# Redesigning a helical minibinder against a flavodoxin family protein

The target is a bacterial flavodoxin family protein, a relative of the small electron-transfer proteins that carry a flavin. The binder is an 89-residue helical minibinder.

Target sequence: MAILGISGSPKKGGNTDRMIQALLEKSGKETEFVNLSRLKFDPCRGCCHLCASTNMCGIKDGLHPYLALVRDAEALVLGTPYQMGHPTGFMFNFITRLECFHHAHIALLKKPAVLVSAGSQKKEMQLRKGIPRFETMVTHGDQIKPLGHIYYNSQSPPCLRCGEGQNCKVGGYWKYVVDRDEDFLNKTEVSTDLIKSWEDDPELVEEVDLYGTILKEM

Starting binder sequence: SKRAAREEIFDMLDDAYDVFRRVARIDDDERFEKALKASMEALLRRFPGKRRLGRLLLLHFGRQFFSARQRKIFLKVYRPFKRRDEAAS

Co-folded model of the target and the binder:
């Protein structure tokens, strides 16, 4: 298996998942995809002595089989939406389990990865928050080599699903999508019908084509 | 070899990233445009077997690092550059 795609999205089949899957498809290589929310697994427990000599985690949970795939893949595609300006808890817990790979030896040194992230805020805002946080998570310790980082402003905060979004002046939809424009909010029915797809954004399609082509040519 | 091809891709990505990041720091429009043209030519010349990928990387990093003002200059330069490069291949 040449490329492993891993999603930290709590929602299966959402924009993050589909962007990862499009990169894997464009690569034309043997691939596997997993959404971490489908797995039952724990974060690293800090035991260290159980993994240091083998560079493999001793915790035998739903994530364990995928750790060998991470080690052996020629490249990774790692994708996550942002929660609170940070990768999801699923993605973060997964990254902590990679601790096993940088004891005495850095098993993932320079392993190529395409990073994918999504949020409801403009990229300029995320350049100070989620984007560098995600990049640091994969480069610190394990020294994975990011080939690039695709950020999609999905404009799809939880407000679209919560049932209170039409009258809310607290949530992310009001603040970051509507940009506090009351006239715009009043003209728009807040619902899941407003959820956008990355496939309709020509710049995102072009970025996915670029990084998929890079994965193909490796 | 797989290793040699992978290392060429790494070099290409690093070169394009570093060069355009530095070009983006040039405040003078005339100097920016001159450096931009030289950088685009140098990248594609260094990686002649991957010209299409090189052009895509230039477009991507230009959008990533350049201000709105710089992007206008970049696209004005890039479109004729792309056409000439495609015609030559």
């Amino acid at each position: 298996m040449a490329i492993l795609g891993i999603s930290g999205s709590p929602k299966k089949g959402g924009n993050t998942d589909r962007m990862i899957q499009a990169l894997l498809e464009k690569s034309g290589k043997e691939t596997e995809f997993v959404n971490l929310s489908r797995l039952k697994f724990d974060p690293c427990r800090g035991c260290c002595h159980l993994c240091a000599s083998t560079n493999m985690c001793g915790i035998k949970d739903g994530l364990h089989p995928y750790l060998a795939l991470v080690r052996d893949a020629e490249a990774l595609v790692l994708g996550t939406p942002y929660q609170m300006g940070h990768p999801t808890g699923f993605m973060f817990n997964f990254i902590t389990r990679l601790e096993c790979f940088h004891h005495a030896h850095i098993a993932l040194l320079k392993k190529p990865a395409v990073l994918v992230s999504a949020g409801s805020q403009k990229k300029e805002m995320q350049l100070r928050k989620g984007i560098p946080r995600f990049e640091t998570m994969v480069t610190h310790g394990d020294q994975i080599k990011p080939l690039g980082h695709i950020y999609y402003n999905s404009q799809s905060p939880p407000c679209l699903r919560c049932g209170e979004g039409q009258n809310c002046k607290v949530g992310g939809y009001w603040k970051y999508v509507v940009d506090r424009d009351e006239d715009f909010l009043n003209k728009t029915e807040v619902s899941t019908d407003l959820i956008k797809s990355w496939e309709d954004d020509p710049e995102l399609v072009e970025e996915v084509d670029l990084y998929g082509t890079i994965l193909k040519e490796m | 070899s797989k290793r040699a091809a992978r290392e060429e891709i790494f070099d290409m990505l690093d070169d394009a990233y570093d060069v355009f990041r530095r070009v983006a720091r040039i405040d003078d429009d005339e100097r920016f445009e001159k450096a931009l043209k030289a950088s685009m030519e140098a990248l594609l010349r260094r990686f002649p077997g991957k010209r299409r990928l090189g052009r895509l990387l230039l477009l991507h990093f230009g959008r990533q690092f350049f201000s709105a003002r710089q992007r206008k200059i970049f696209l004005k330069v890039y479109r004729p550059f792309k056409r000439r490069d495609e015609a030559a291949s």

Every structure and every verdict on binding below was computed by structure prediction; nothing was measured.

The target site is mixed. Its helices offer acidic residues (Glu135, Glu203, Glu206, Glu207, Asp209, Glu217) beside greasy or aromatic ones (Leu127, Ile131, Leu210, Tyr211, Ile214). Its loops and strands add Lys145, Pro146, Leu147, Gly148, His149, Pro112 and Met218. A binder could therefore use positive charge, nonpolar packing and hydrogen bonds, each in its proper place. The starting binder could not be placed on the target with confidence, so its own contacts cannot be described. Each design below was built on the current lead and compared with it.

## Arg6 to His and Leu56 to Trp

The first design changed Arg6, on helix 1 of the binder, to His, and Leu56, on helix 3, to Trp. With no reliable placement of the start, neither old residue had contacts to report. The design scored below the start, which remained the current lead. The new side chains could not be placed reliably either, so the contacts do not explain the result.

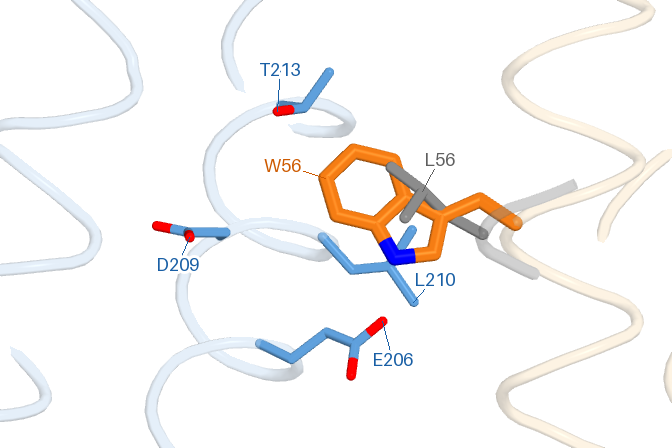
Close-up of binder mutation Leu56 to Trp, old side chain gray and new one orange, with target residues Glu206, Asp209, Leu210 and Thr213 in blue. These views use one predicted model apiece and draw its polar contacts as dashes; the text follows the consensus of the predictions, so the two can differ.

## Tyr17 to His and His60 to Gln

The next design paired Tyr17 to His on helix 1 with His60 to Gln on helix 3. Again, the old contacts were unknown. This time the modelled interface improved, and the design became the current lead. Gln60 hydrogen-bonded to target Glu207 and packed against Glu207, Leu210 and Tyr211, while His17 made no lasting contact. A neutral polar side chain plausibly suits this mixed patch, but the two mutations were not separated.

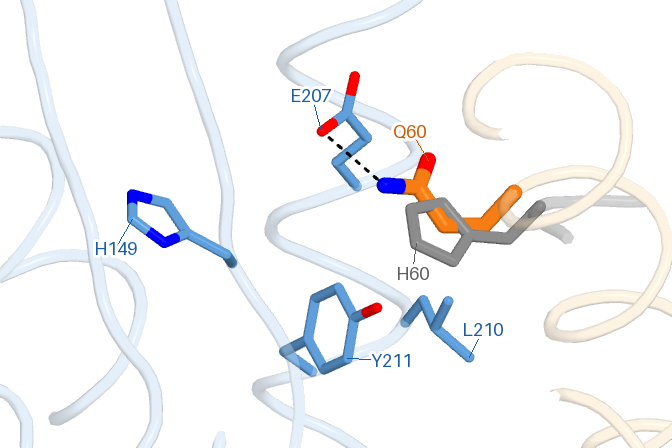
Close-up of binder mutation His60 to Gln, with target residues His149, Glu207, Leu210 and Tyr211.

## Lys2 to Met and Phe10 to Leu

Both mutations lie on helix 1. Lys2 had formed a salt bridge with target Glu74, and Phe10 had packed against Pro112, Lys145, Leu147 and Met218. Although these were real contacts to give up, the design came out ahead in the prediction and was carried forward. Met2 held nothing steadily, and Leu10 only grazed Leu147 and Met218. Elsewhere, binder Leu13 now packed on Ile214 and Arg71 paired with Glu124. Those gains may have compensated; which mutation mattered is unknown.

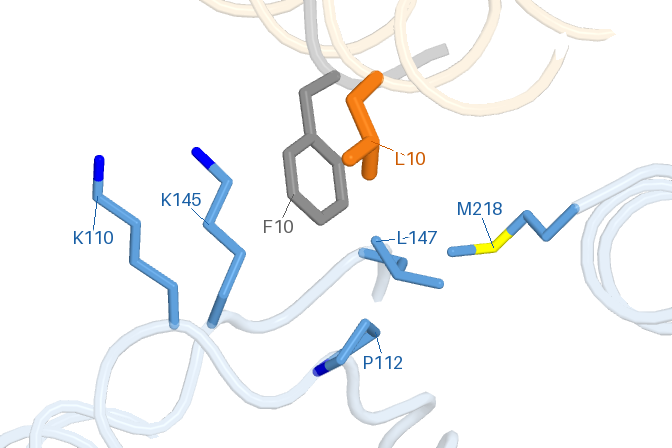
Close-up of binder mutation Phe10 to Leu, with target residues Lys110, Pro112, Lys145, Leu147 and Met218.

## Leu59 to Met and Gln64 to Leu

Here two helix 3 residues changed. Leu59 had lightly touched target Glu206, and the side chain of Gln64 had hydrogen-bonded to the backbone of His149. Predicted binding was sharply reduced, and the current lead stood. The model no longer placed either new residue dependably. Leu64 cannot make a side-chain hydrogen bond, which may have contributed, but this pair alone cannot assign the blame.

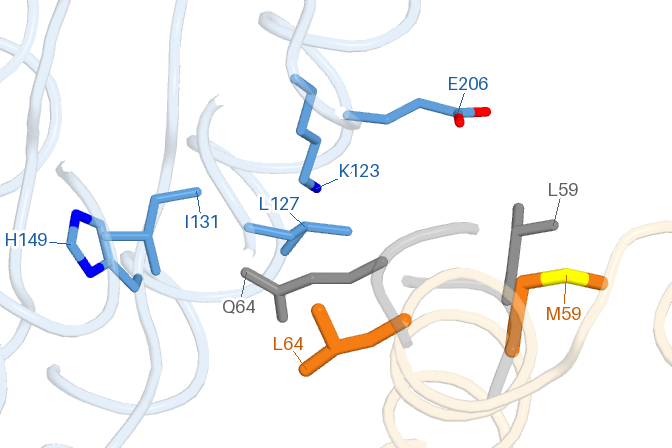
Close-up of binder mutations Gln64 to Leu and Leu59 to Met, with target residues Lys123, Leu127, Ile131, His149 and Glu206.

## Gln64 to Leu

This design tested the position 64 mutation by itself, again replacing the side chain that hydrogen-bonded to the backbone of His149. It was predicted to destabilize the complex severely, so the lead did not change. Leu64 had no trustworthy placement. With Leu59 intact, the loss follows from position 64 alone, and the missing polar group is a likely reason.

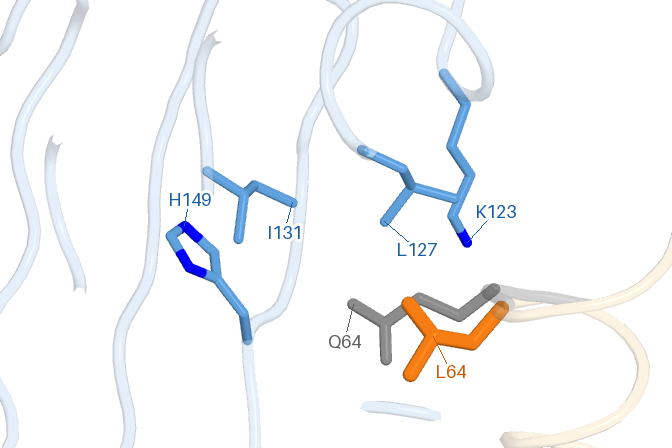
Close-up of binder mutation Gln64 to Leu, with target residues Lys123, Leu127, Ile131 and His149.

## His17 to Arg

On helix 1, His17 had made only slight contact with target Leu147. Its replacement, Arg, is longer and positively charged, and Lys145 lies nearby. The design scored above the current lead and replaced it. The Arg17 side chain hydrogen-bonded to the backbone of Pro146 and Leu147, despite sitting near the like charge of Lys145. The new hydrogen bonds probably outweighed that repulsion.

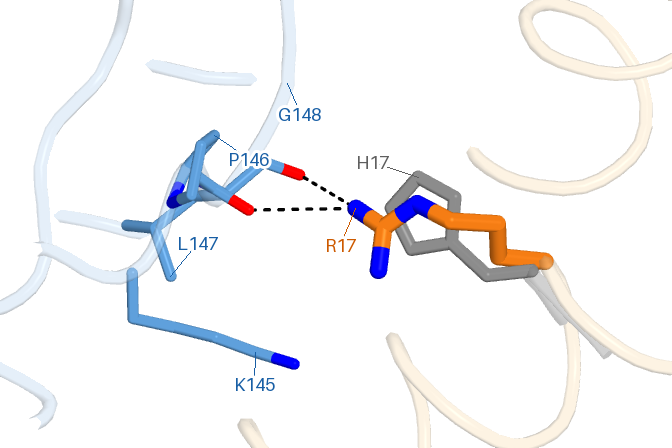
Close-up of binder mutation His17 to Arg, with target residues Lys145, Pro146, Leu147 and Gly148.

## Pro80 to Glu

Pro80, on helix 4, had no steady contact with the target. Even so, changing it to Glu left the design far behind in the prediction, and the lead was kept. Glu80 could not be placed confidently. The contacts offer no explanation; a residue away from the interface can still matter to the model.

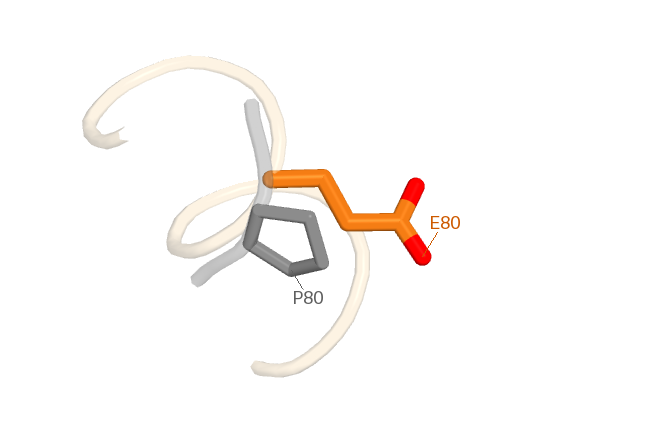
Close-up of binder mutation Pro80 to Glu, laid onto the earlier design's placement, with no target residue close enough to be drawn.

## Gln64 to Leu, with Arg17 in place

The same position 64 mutation was now made in a lead carrying Arg17. Gln64 still hydrogen-bonded through its side chain to the backbone of His149. Once more the modelled interface deteriorated badly, and the lead survived. Leu64 again lacked a reliable placement, so Arg17 did not rescue the change. Loss of the polar side chain remains the simplest inference.

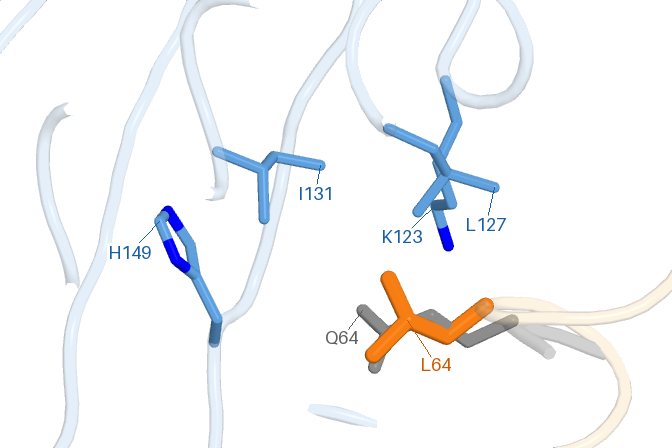
Close-up of binder mutation Gln64 to Leu, with target residues Lys123, Leu127, Ile131 and His149.

## Leu59 to Ala and Gln64 to Leu

This pair shortened Leu59, which had lightly touched Glu206, and replaced Gln64, still bonded to the backbone of His149. Predicted binding fell steeply, leaving the lead in place. Neither new residue was confidently positioned. Since Leu64 alone had already done comparable harm, the design says little about Ala59.

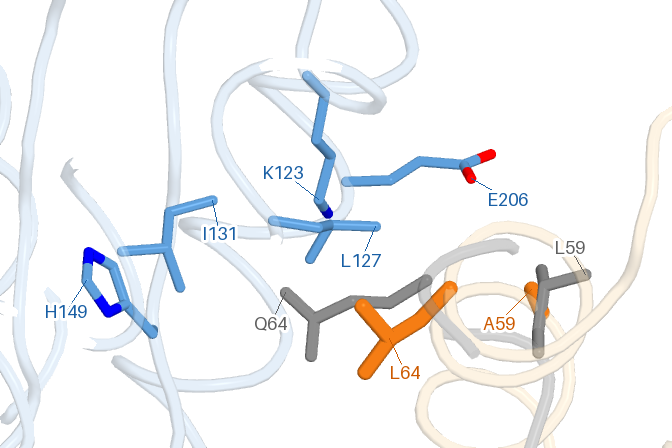
Close-up of binder mutations Gln64 to Leu and Leu59 to Ala, with target residues Lys123, Leu127, Ile131, His149 and Glu206.

## Leu56 to His and Gln64 to Glu

Both mutations are on helix 3. Leu56 had brushed target Leu210, while Gln64 kept its side-chain hydrogen bond to the backbone of His149. The design scored far below the current lead, which was retained, and the model settled on no dependable contacts for His56 or Glu64. Glu is close to Gln in size but negatively charged, a possible problem at position 64, though His56 may share responsibility.

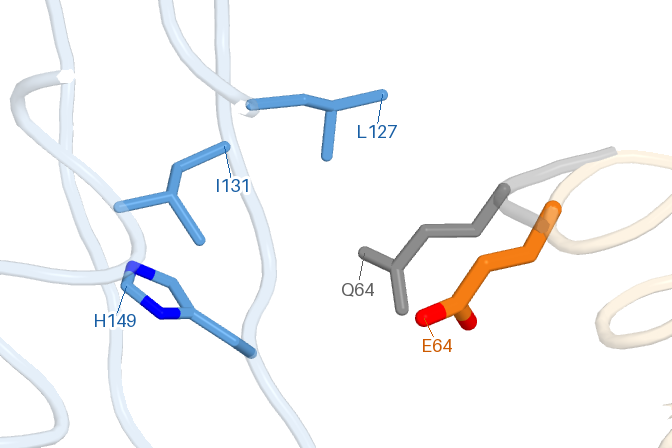
Close-up of binder mutation Gln64 to Glu, with target residues Leu127, Ile131 and His149.

## Leu59 to Tyr

Leu59 on helix 3 had only light contact with Glu206. Tyr brought an aromatic ring and a hydroxyl group. The result was a reduced predicted affinity, though not a collapse, and the lead stayed. Tyr59 touched Glu206 just as lightly, while Leu13 lost its packing on Ile214. The larger side chain apparently brought no new contact to repay that loss.

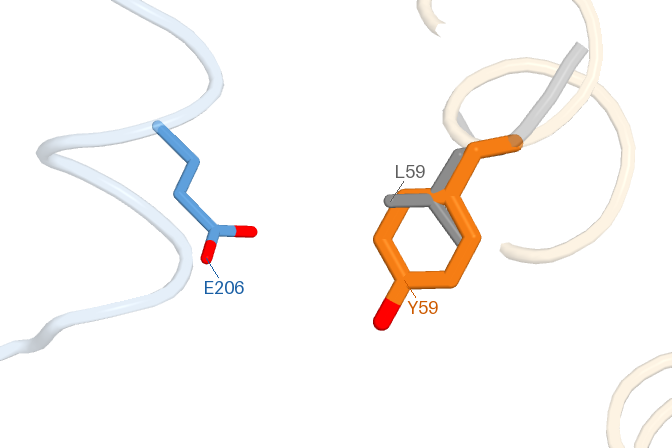
Close-up of binder mutation Leu59 to Tyr, with target residue Glu206.

## Leu56 to Arg

Leu56 had merely brushed target Leu210, with acidic residues close by. Changing it to Arg was predicted to stabilize the complex, giving a new lead. Arg56 formed salt bridges with Glu206 and Asp209 and packed on Leu210. There were costs: Ile9 lost its packing on Met218, and Arg63 lost its packing and salt bridge with Glu203. Opposite charge at position 56 is the likely benefit.

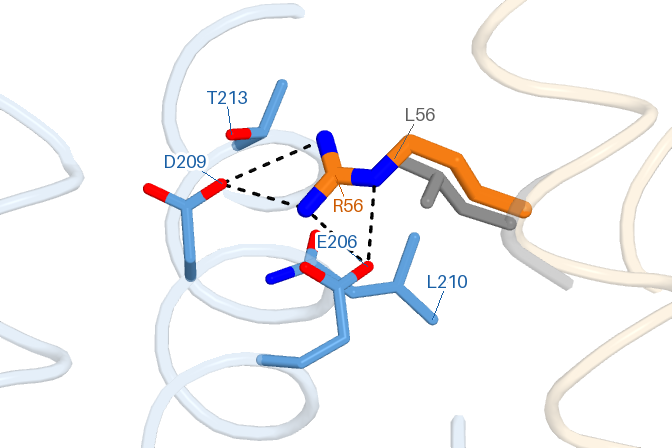
Close-up of binder mutation Leu56 to Arg, with target residues Glu206, Asp209, Leu210 and Thr213.

## Asp14 to Ser and Gln64 to Leu

Asp14 on helix 1 had formed a salt bridge with target Lys145, and Gln64 now packed on Leu127. Together the mutations put the design far behind, so the lead was unchanged. Here the new contacts could be read: Ser14 only skimmed Lys145, and Leu64 packed on Ile131. Arg17 gained a salt bridge with Glu135 and moved away from Lys145, and Arg63 packed on and paired with Glu207. Losing the Asp14 charge pair may have hurt, but the contacts do not account for so large a drop.

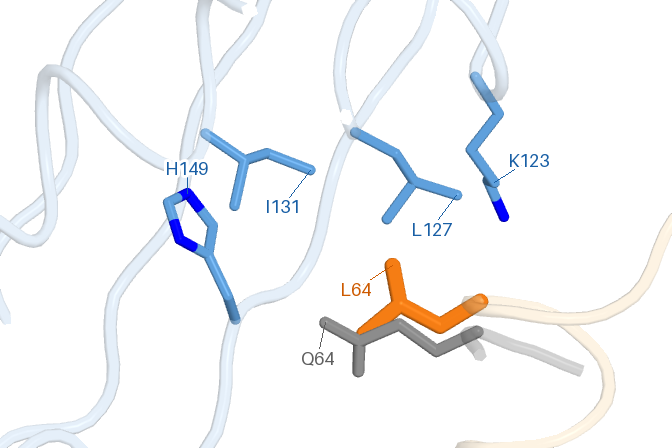
Close-up of binder mutation Gln64 to Leu, with target residues Lys123, Leu127, Ile131 and His149.

## Leu13 to Ala

On helix 1, Leu13 had packed on target Leu147. Ala keeps the position nonpolar but removes most of the side chain. The modelled interface improved, and the design was carried forward. Ala13 scarcely reached Leu147, yet Ile9 now packed on Met218 and Leu10 on Pro112 and Leu147, while Arg17 no longer crowded Lys145. A smaller residue may have let its neighbors pack better.

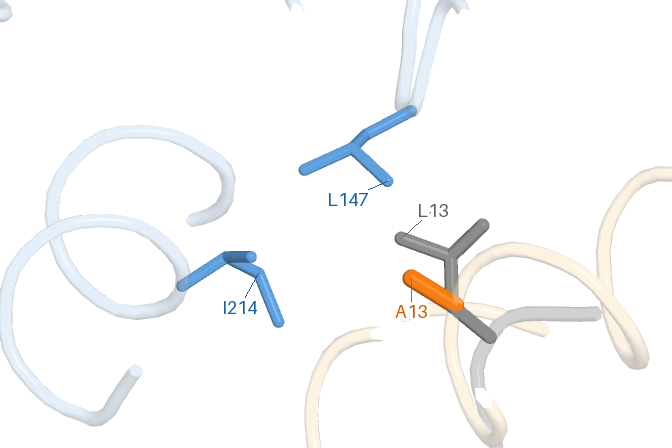
Close-up of binder mutation Leu13 to Ala, with target residues Leu147 and Ile214.

## Asp14 to Tyr and Phe61 to Ala

Asp14 had packed on and formed a salt bridge with Lys145; Phe61, on helix 3, had packed on Tyr211. Despite losing both, the design came out ahead and became the lead. Tyr14 packed across Lys145, Pro146 and Leu147, whereas Ala61 made no steady contact. Gln60 gained side-chain hydrogen bonds to Tyr211 and the backbone of His149, plus packing on Tyr211; Leu10 lost its packing on Leu147. Tyr14's broader contact may have helped, but the pair was never separated.

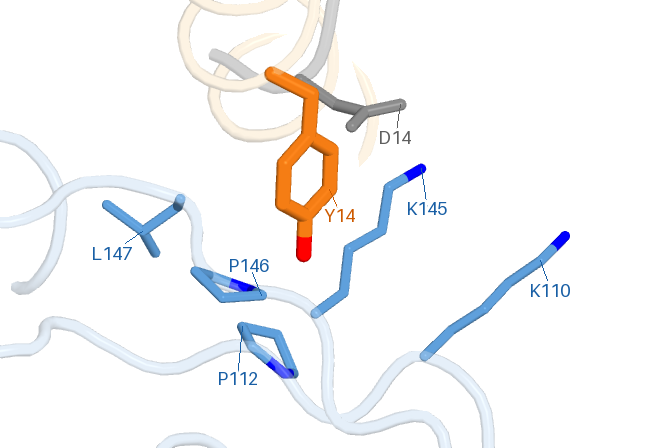
Close-up of binder mutation Asp14 to Tyr, with target residues Lys110, Pro112, Lys145, Pro146 and Leu147.

## Leu53 to Ala

Leu53 on helix 3 had packed on target Ile214. Trimming it to Ala caused a large predicted loss of binding, and the lead held. Ala53 had no dependable placement. The likely reason is the loss of nonpolar bulk opposite Ile214.

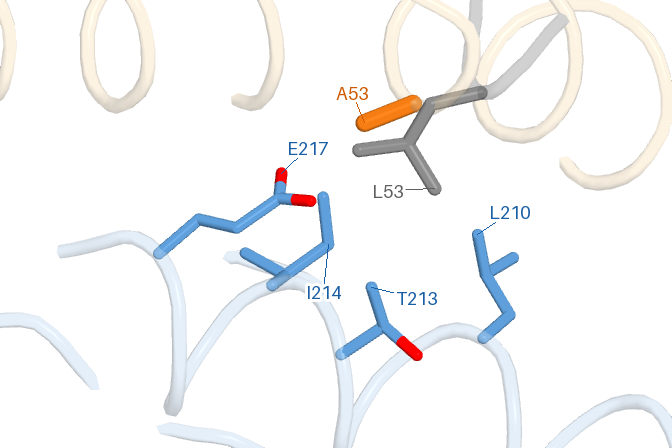
Close-up of binder mutation Leu53 to Ala, with target residues Leu210, Thr213, Ile214 and Glu217.

## The final design

The best design overall was the one carrying Tyr14 and Ala61 on top of the earlier accepted mutations. It scored far above the start, with a confidently modelled interface.

Final binder sequence: SMRAAREEILDMAYDARDVFRRVARIDDDERFEKALKASMEALLRRFPGKRRLGRRLLLQAGRQFFSARQRKIFLKVYRPFKRRDEAAS

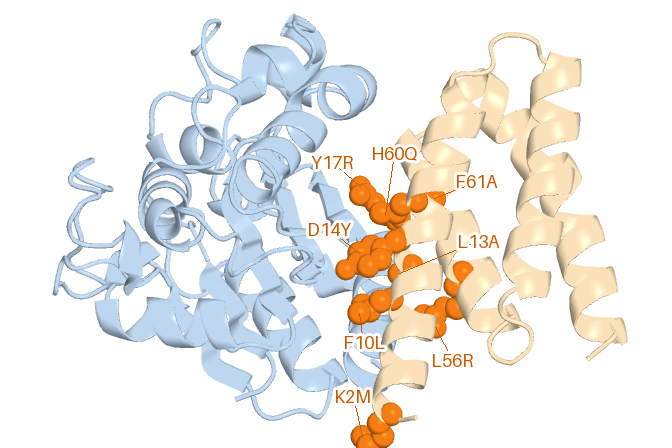
The whole final complex, with the target pale blue, the binder pale orange, and side chains that differ from the start shown as orange spheres.

## What this target wants from a binder

The predictions favor a nonpolar core with charge and polarity around it. On helix 1, Ile9 and Leu10 pack near Met218, and Tyr14 covers Lys145, Pro146 and Leu147. Position 13 favors small Ala over Leu. On helix 3, Leu53 and Leu57 pack on Ile214, and position 53 needs its bulk: Ala there was strongly disfavored.

Positive charge suits positions facing acidic residues. Arg56 pairs with Glu206 and Asp209, and Arg17 and Arg21 pair with Glu135 in the final model. Arg17 was favored over His even before that pairing appeared.

Gln suits positions 60 and 64, where its side chain bonds to the backbone of His149. Keep Gln64: Leu failed heavily alone and in every combination, and Glu failed in its only test, alongside His56. Avoid Tyr at 59 and Glu at 80, the latter for reasons the contacts do not reveal. The preferences for Tyr14, Ala61, Leu10 and Met2 are less certain, because those mutations arrived in pairs.